Side-chain replacements in a minibinder against a DUF5655 domain

The target was a DUF5655 domain-containing protein from the Bacteroidota/Chlorobiota group. Its site combined the N-terminal region with a strand and several loops, offering hydrophobic side chains alongside charged ones.

Target sequence: MKDKLTESFLLSIEEIEPILLKEHFKKYSFVKKGYAYFIQYRRKDCEVEFIFGPPEFQIEFIVFTTKGKFSFKDLLKEPDIANWVKKNKYNQADRRDIRNEIVWFVELLKISLPIIE

Starting binder, a three-helix design of 69 residues: SKIDAYDLNLAILPIRYAIDLLKQSPKNVKEARRYYNRAKKVAKRASDEFKELLEELEEYIKEAEKLLN

Here is the predicted structure of the unmutated complex.
Amino acid sequence: MKDKLTESFLLSIEEIEPILLKEHFKKYSFVKKGYAYFIQYRRKDCEVEFIFGPPEFQIEFIVFTTKGKFSFKDLLKEPDIANWVKKNKYNQADRRDIRNEIVWFVELLKISLPIIE
Amino acid sequence: SKIDAYDLNLAILPIRYAIDLLKQSPKNVKEARRYYNRAKKVAKRASDEFKELLEELEEYIKEAEKLLN
């Protein structure tokens, strides 16, 4: 694998995996389809998925609970989550820094779970 | 704004994918051309500050052009 963006994504996933384990998530799936990666972690009644690949090659973050599917846009519909995002400035999850973005999504997950579970 | 290494890498990855799409099927030409057009736009704006990445991008652009003929 020669690509800097894909390498950064995969290394960052490895870095946050212990953090997810502390939150009781276990790796459920790792799928590579062409240039796309789909990585899923599960705990009882909850799944988080990280997606990297075409068309944008930007990280997609999705949480599934018994209440449904929550993309980043869906999470922002919750006032307490939206307030946290505003105070923690979405810009600080610098999309030009894949590691910081993934770390920021893990913090978003931690804040979101008590609300959306 | 100024093209940096991140912008060049974000052009390189999709045009590599476009090349693979074109080798798979001509019905992928619409999507592949989108990535190709973006790569050309980035390469046109880039300076020689990140010369090795720009050269790599330009090689992929040439390859895609051959497949889009």

All structures and changes in binding described here were predicted by computation, not observed in experiments.

The first design, P14G, replaced a proline in the binder's first helix that lay against target Phe57. It was a much better predicted binder and became the running best. Gly14 hardly touched Phe57, but two hydrogen bonds appeared: from the backbone of binder Arg16 to target Tyr35, and from the binder's own Tyr35 to the backbone of target Pro55. Removing a mid-helix proline probably let the helix settle more closely.

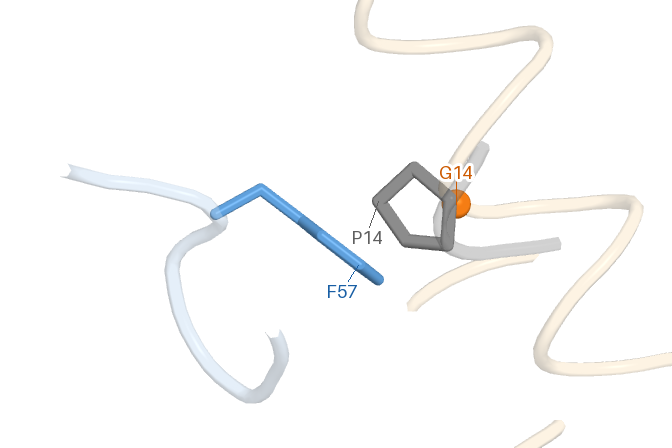
P14G beside target Phe57, with the old side chain gray, the new one orange and target residues blue. Throughout, dashed lines are the polar contacts of just the one model drawn; some don't hold up in repeat predictions, and the text doesn't count them.

R16F/F50Y changed Arg16, which rested on target Tyr35, and Phe50, which had no lasting target contact. The pair performed comparably in silico and was not kept. Phe16 retained the backbone hydrogen bond and reached target Met1 and Asp3, while binder Asp20 lost its hydrogen bond to target Tyr35, perhaps offsetting the gain.

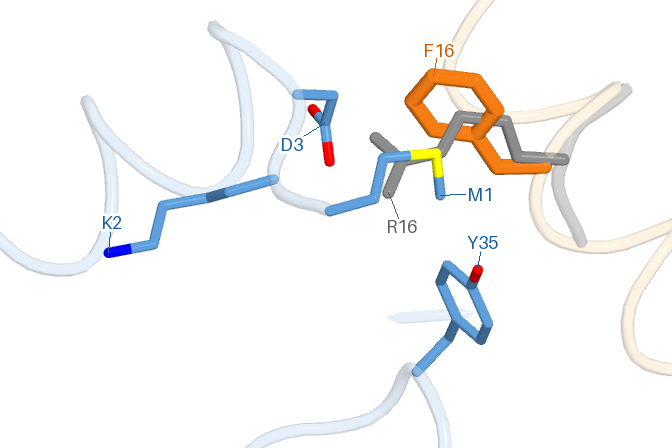
R16F among target Met1, Lys2, Asp3 and Tyr35.

Y17L replaced a ring that contacted target Tyr35, Pro54 and Phe57. This design underperformed in silico. Leucine no longer reached Phe57, binder Leu13 lost target Phe52, and the hydrogen bond to target Pro55 disappeared, suggesting that the larger ring helped seat neighbouring residues.

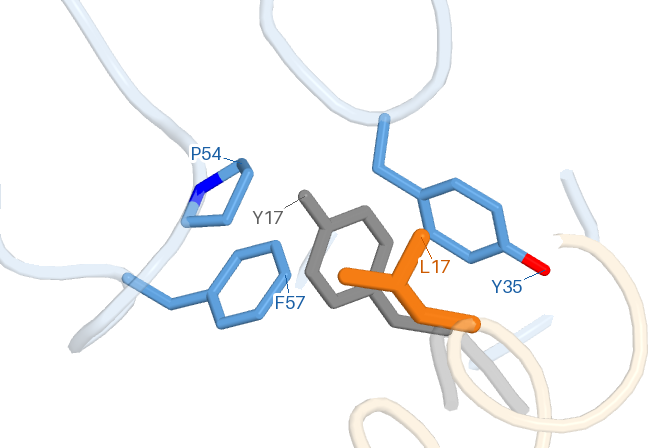
Y17L with target Tyr35, Pro54 and Phe57.

In R38K/E59R, the original Arg38 only grazed target Glu56, and Glu59 lay off the interface. Predicted binding was essentially unchanged. Neither new residue engaged the target further, which probably explains the tie.

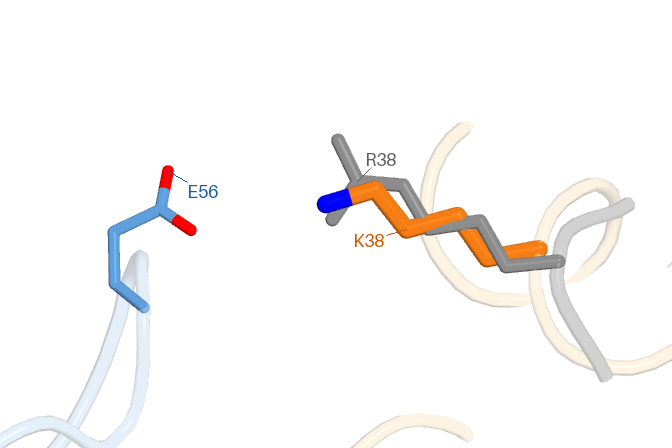
R38K near target Glu56.

L10S/D20Y altered Leu10, which touched target Leu5, and Asp20, which hydrogen-bonded to target Tyr35. The result was a much poorer predicted binder that could not be placed reliably. Lost hydrophobic cover or crowding by the new ring could have been responsible.

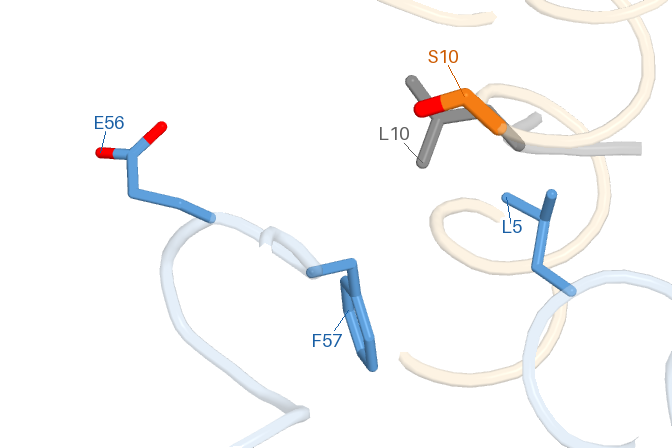
L10S with target Leu5, Glu56 and Phe57.

L13M/R16F combined the phenylalanine in place of Arg16, beside target Tyr35, with a change at Leu13, which nestled among target Asp3, Leu5, Tyr35, Phe52 and Phe57. It underperformed greatly in silico, and its binding mode was uncertain. Since Phe16 had been tolerated earlier, the likelier cause was flexible methionine fitting less well than branched leucine.

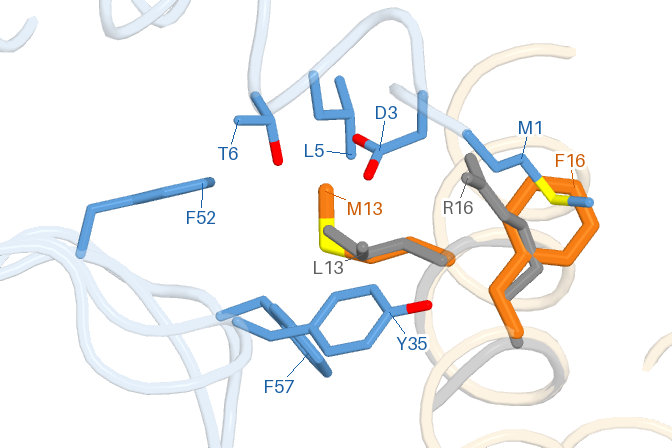
L13M/R16F with target residues including Leu5, Tyr35, Phe52 and Phe57.

D4T/Y17S replaced Asp4, salt-bridged to target Arg96, and Tyr17, lying over target Tyr35, Pro54 and Phe57. This was a far poorer predicted binder, with no dependable placement. A small polar residue at 17 would plausibly leave that patch uncovered, although the two effects were not separated.

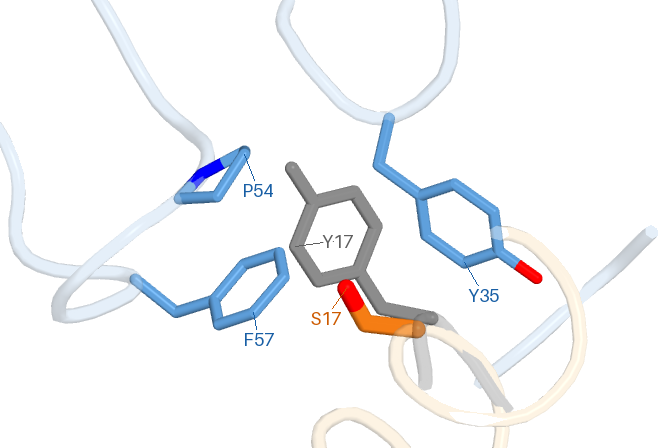
Y17S laid onto the earlier design's pose, with target Tyr35, Pro54 and Phe57.

D4L changed only the aspartate paired with target Arg96. It was neither a better nor a poorer predicted binder. Leucine lay against the arginine, and binder Tyr6 gained a hydrogen bond to the backbone of target Arg95, so this salt bridge appeared replaceable.

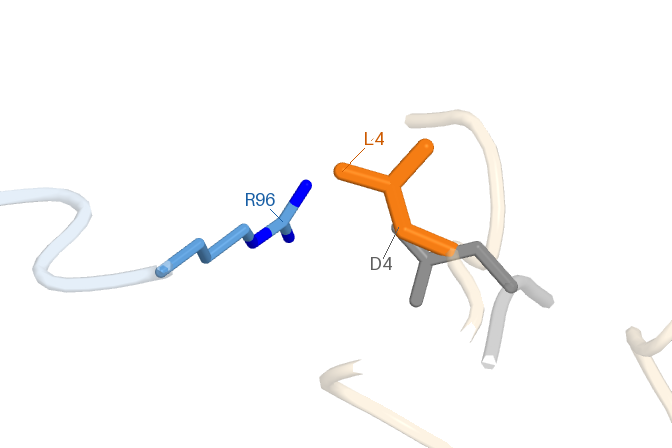
D4L beside target Arg96.

Y6L removed a ring that contacted target Leu5 and Arg96. The design underperformed by a wide margin in silico and lacked a trustworthy pose. Leucine is hydrophobic but probably could not match the broad face that tyrosine offered both residues.

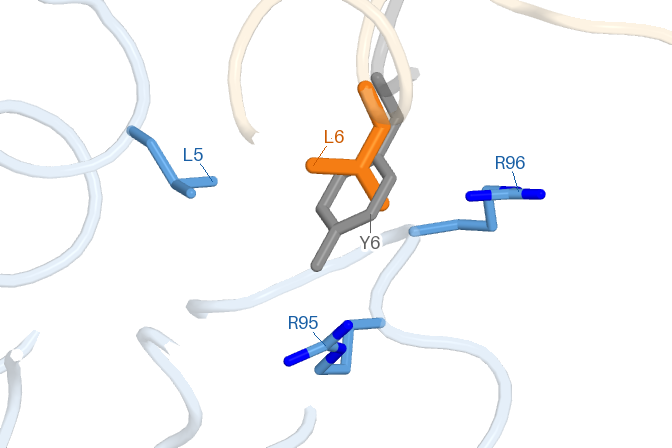
Y6L with target Leu5, Arg95 and Arg96.

E63K reversed a charge on the third helix, where Glu63 had no stable target contact. In silico it was level with the running best. Lys63 also stayed clear of the target, consistent with an uninvolved position.

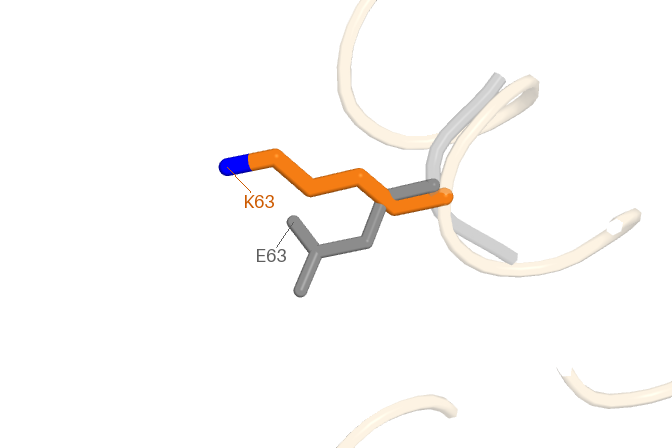
E63K, with no target residue close enough to be drawn.

Y6W/R16Q changed Tyr6, against target Leu5 and Arg96, and Arg16, against target Tyr35. It proved a much poorer predicted binder. Both new residues kept those contacts, and Gln16 added a hydrogen bond to the backbone of target Lys2, so the contacts did not explain the decline. The bulk of tryptophan was a possible but unisolated cause.

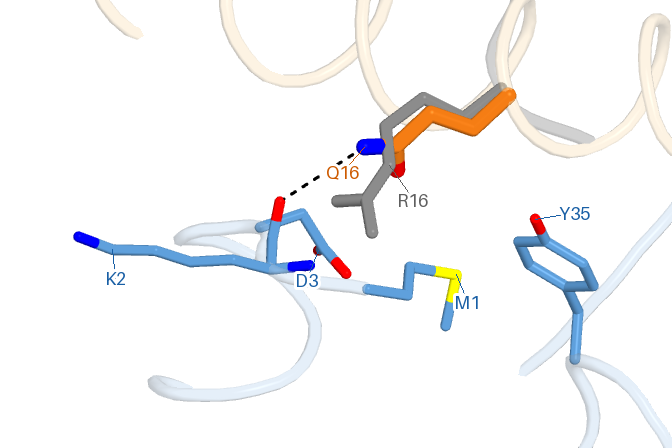
R16Q among target Met1, Lys2, Asp3 and Tyr35.

G14E/Y17D placed acids at Gly14, which skimmed target Phe57, and Tyr17, which covered target Tyr35, Pro54 and Phe57. The design fell far short in silico, with no credible docked arrangement. Burying either charge against this largely nonpolar surface would probably be costly.

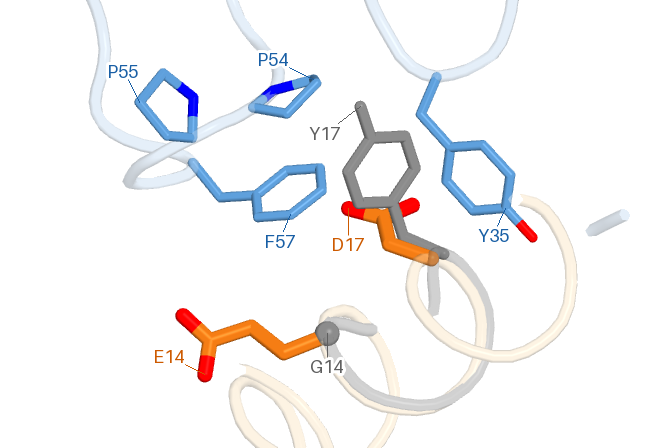
G14E/Y17D laid onto the earlier design's pose, with target Tyr35, Pro54, Pro55 and Phe57.

D7V/K62E replaced Asp7, also salt-bridged to target Arg96, and Lys62, away from the interface. This was a markedly poorer predicted binder. Val7 scarcely reached the arginine and Glu62 made no lasting target contact, pointing to the lost salt bridge, though an effect of Glu62 on the fold was not excluded.

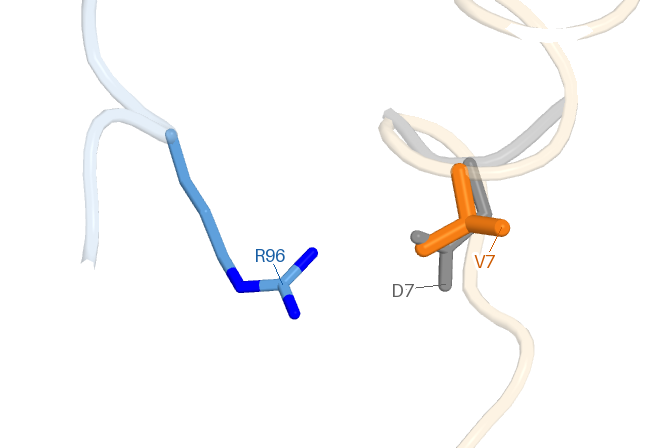
D7V beside target Arg96.

Y6F/L13F removed the hydroxyl from Tyr6, next to target Leu5 and Arg96, and enlarged Leu13, amid target Asp3, Leu5, Tyr35, Phe52 and Phe57. It underperformed severely in silico and could not be positioned with confidence. The new ring at 13 may have overfilled its pocket, or the hydroxyl may have mattered.

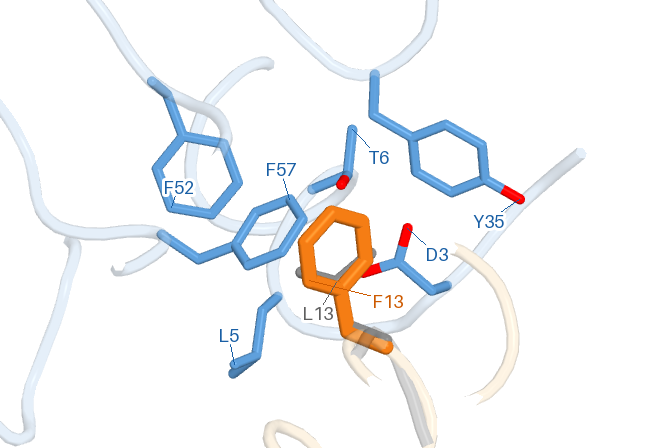
L13F laid onto the earlier design's pose, with target residues including Leu5, Tyr35, Phe52 and Phe57.

R16K shortened the basic residue lying on target Tyr35. Predicted binding stayed about the same. Lys16 kept the backbone hydrogen bond and formed a salt bridge with target Asp3, which may have been too exposed to water to add much.

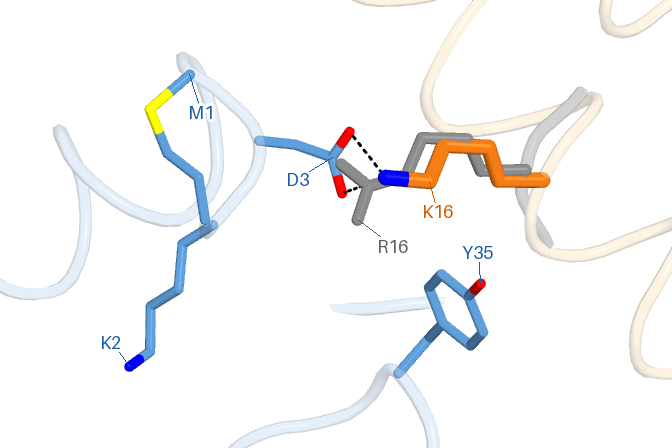
R16K with target Met1, Lys2, Asp3 and Tyr35.

Y6D substituted an acid for the ring contacting target Leu5 and Arg96. A much poorer predicted binder resulted, its pose unresolved. Despite the nearby arginine, negative charge apparently could not stand in for aromatic packing.

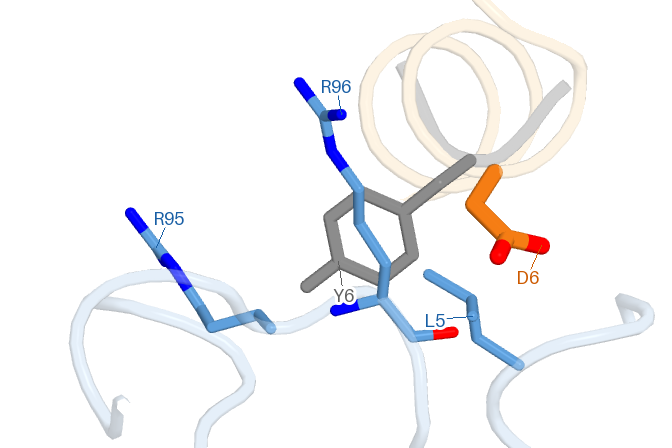
Y6D with target Leu5, Arg95 and Arg96.

A5P/R16F changed Ala5, which made no steady target contact, and Arg16, on target Tyr35. It outperformed the running best in silico, and both replacements were carried forward. Phe16 again added target Met1 and Asp3 as binder Asp20 lost its hydrogen bond, while Pro5 stayed off the interface. Proline suits the first turn of a helix and may have stabilised it, but it was not tested alone.

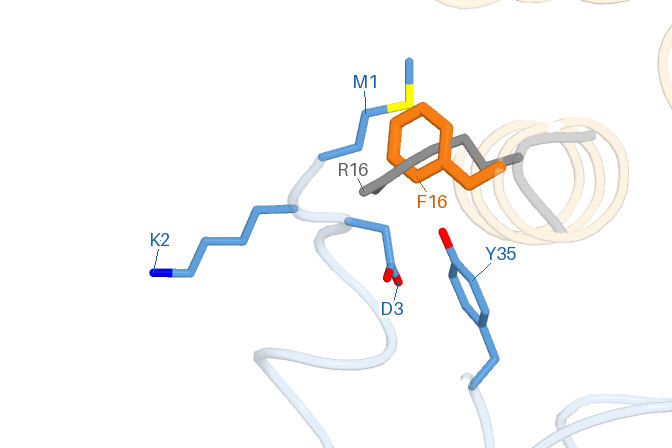
R16F among target Met1, Lys2, Asp3 and Tyr35.

A18G removed a methyl group in the first helix that had no persistent target contact. It was a better predicted binder and became the running best. Gly18 remained uninvolved, but binder Ile12 and Glu49 now met target Met1, with Glu49 hydrogen-bonding to its backbone. The effect was presumably indirect, perhaps a small adjustment between the helices.

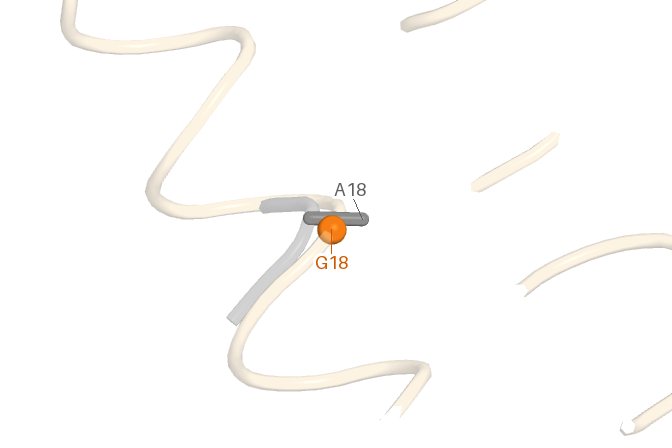
A18G, with no target residue close enough to be drawn.

F50Y added a hydroxyl to Phe50, which by then touched target Met1. It matched the running best in silico and was not kept. Tyr50 preserved the contact, suggesting that the hydroxyl added little.

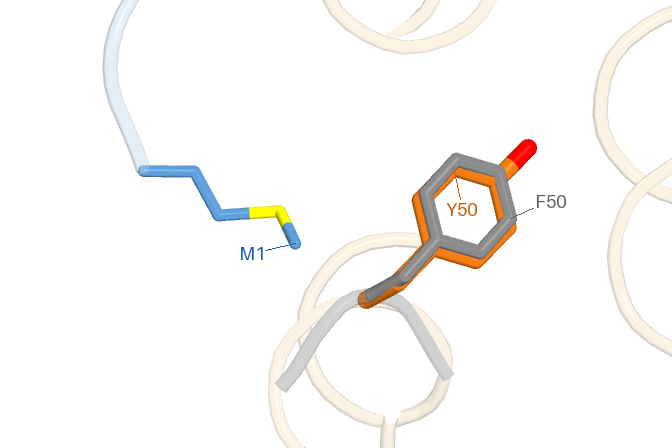
F50Y beside target Met1.

The best design overall carried A5P/P14G/R16F/A18G and was a far better predicted binder than the start, with a confidently modelled interface.

Final sequence: SKIDPYDLNLAILGIFYGIDLLKQSPKNVKEARRYYNRAKKVAKRASDEFKELLEELEEYIKEAEKLLN

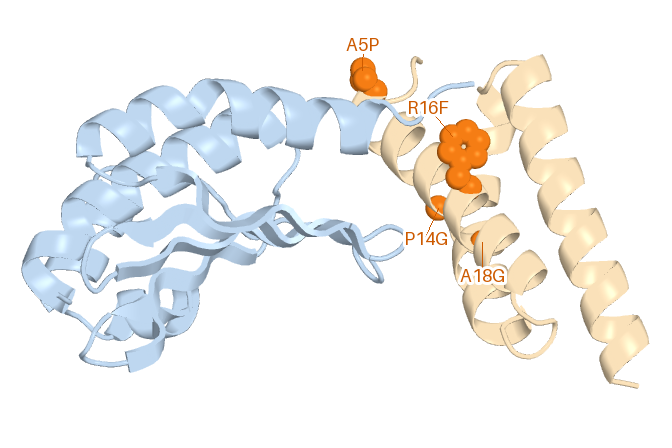
The final complex, with the target pale blue, the binder pale orange and side chains that differ from the start as orange spheres.

Against this target, the predictions favor a first helix that covers the hydrophobic surface running from target Leu5 to Tyr35, Phe52, Pro54 and Phe57. They favor tyrosine at binder positions 6 and 17, where single replacements did harm. They also support leucine at 10 and 13 and aspartate at 7, paired with target Arg96, although these were changed only in combination. Position 16 accepted arginine, lysine or phenylalanine, each with a backbone hydrogen bond to target Tyr35, and position 4 accepted aspartate or leucine.

Around this core, the predictions favor glycine at 14 and 18, and proline at 5 together with Phe16. In the best model, binder Tyr35 hydrogen-bonded to the backbone of target Pro55, while binder Ile12, Phe16, Glu49, Phe50 and Leu53 gathered around target Met1. The predictions argue against proline at 14, smaller or acidic residues in place of the two first-helix tyrosines and, less certainly, a reshaped side chain at 13 or loss of the charge at 7. Changing distant surface charges offered no predicted benefit.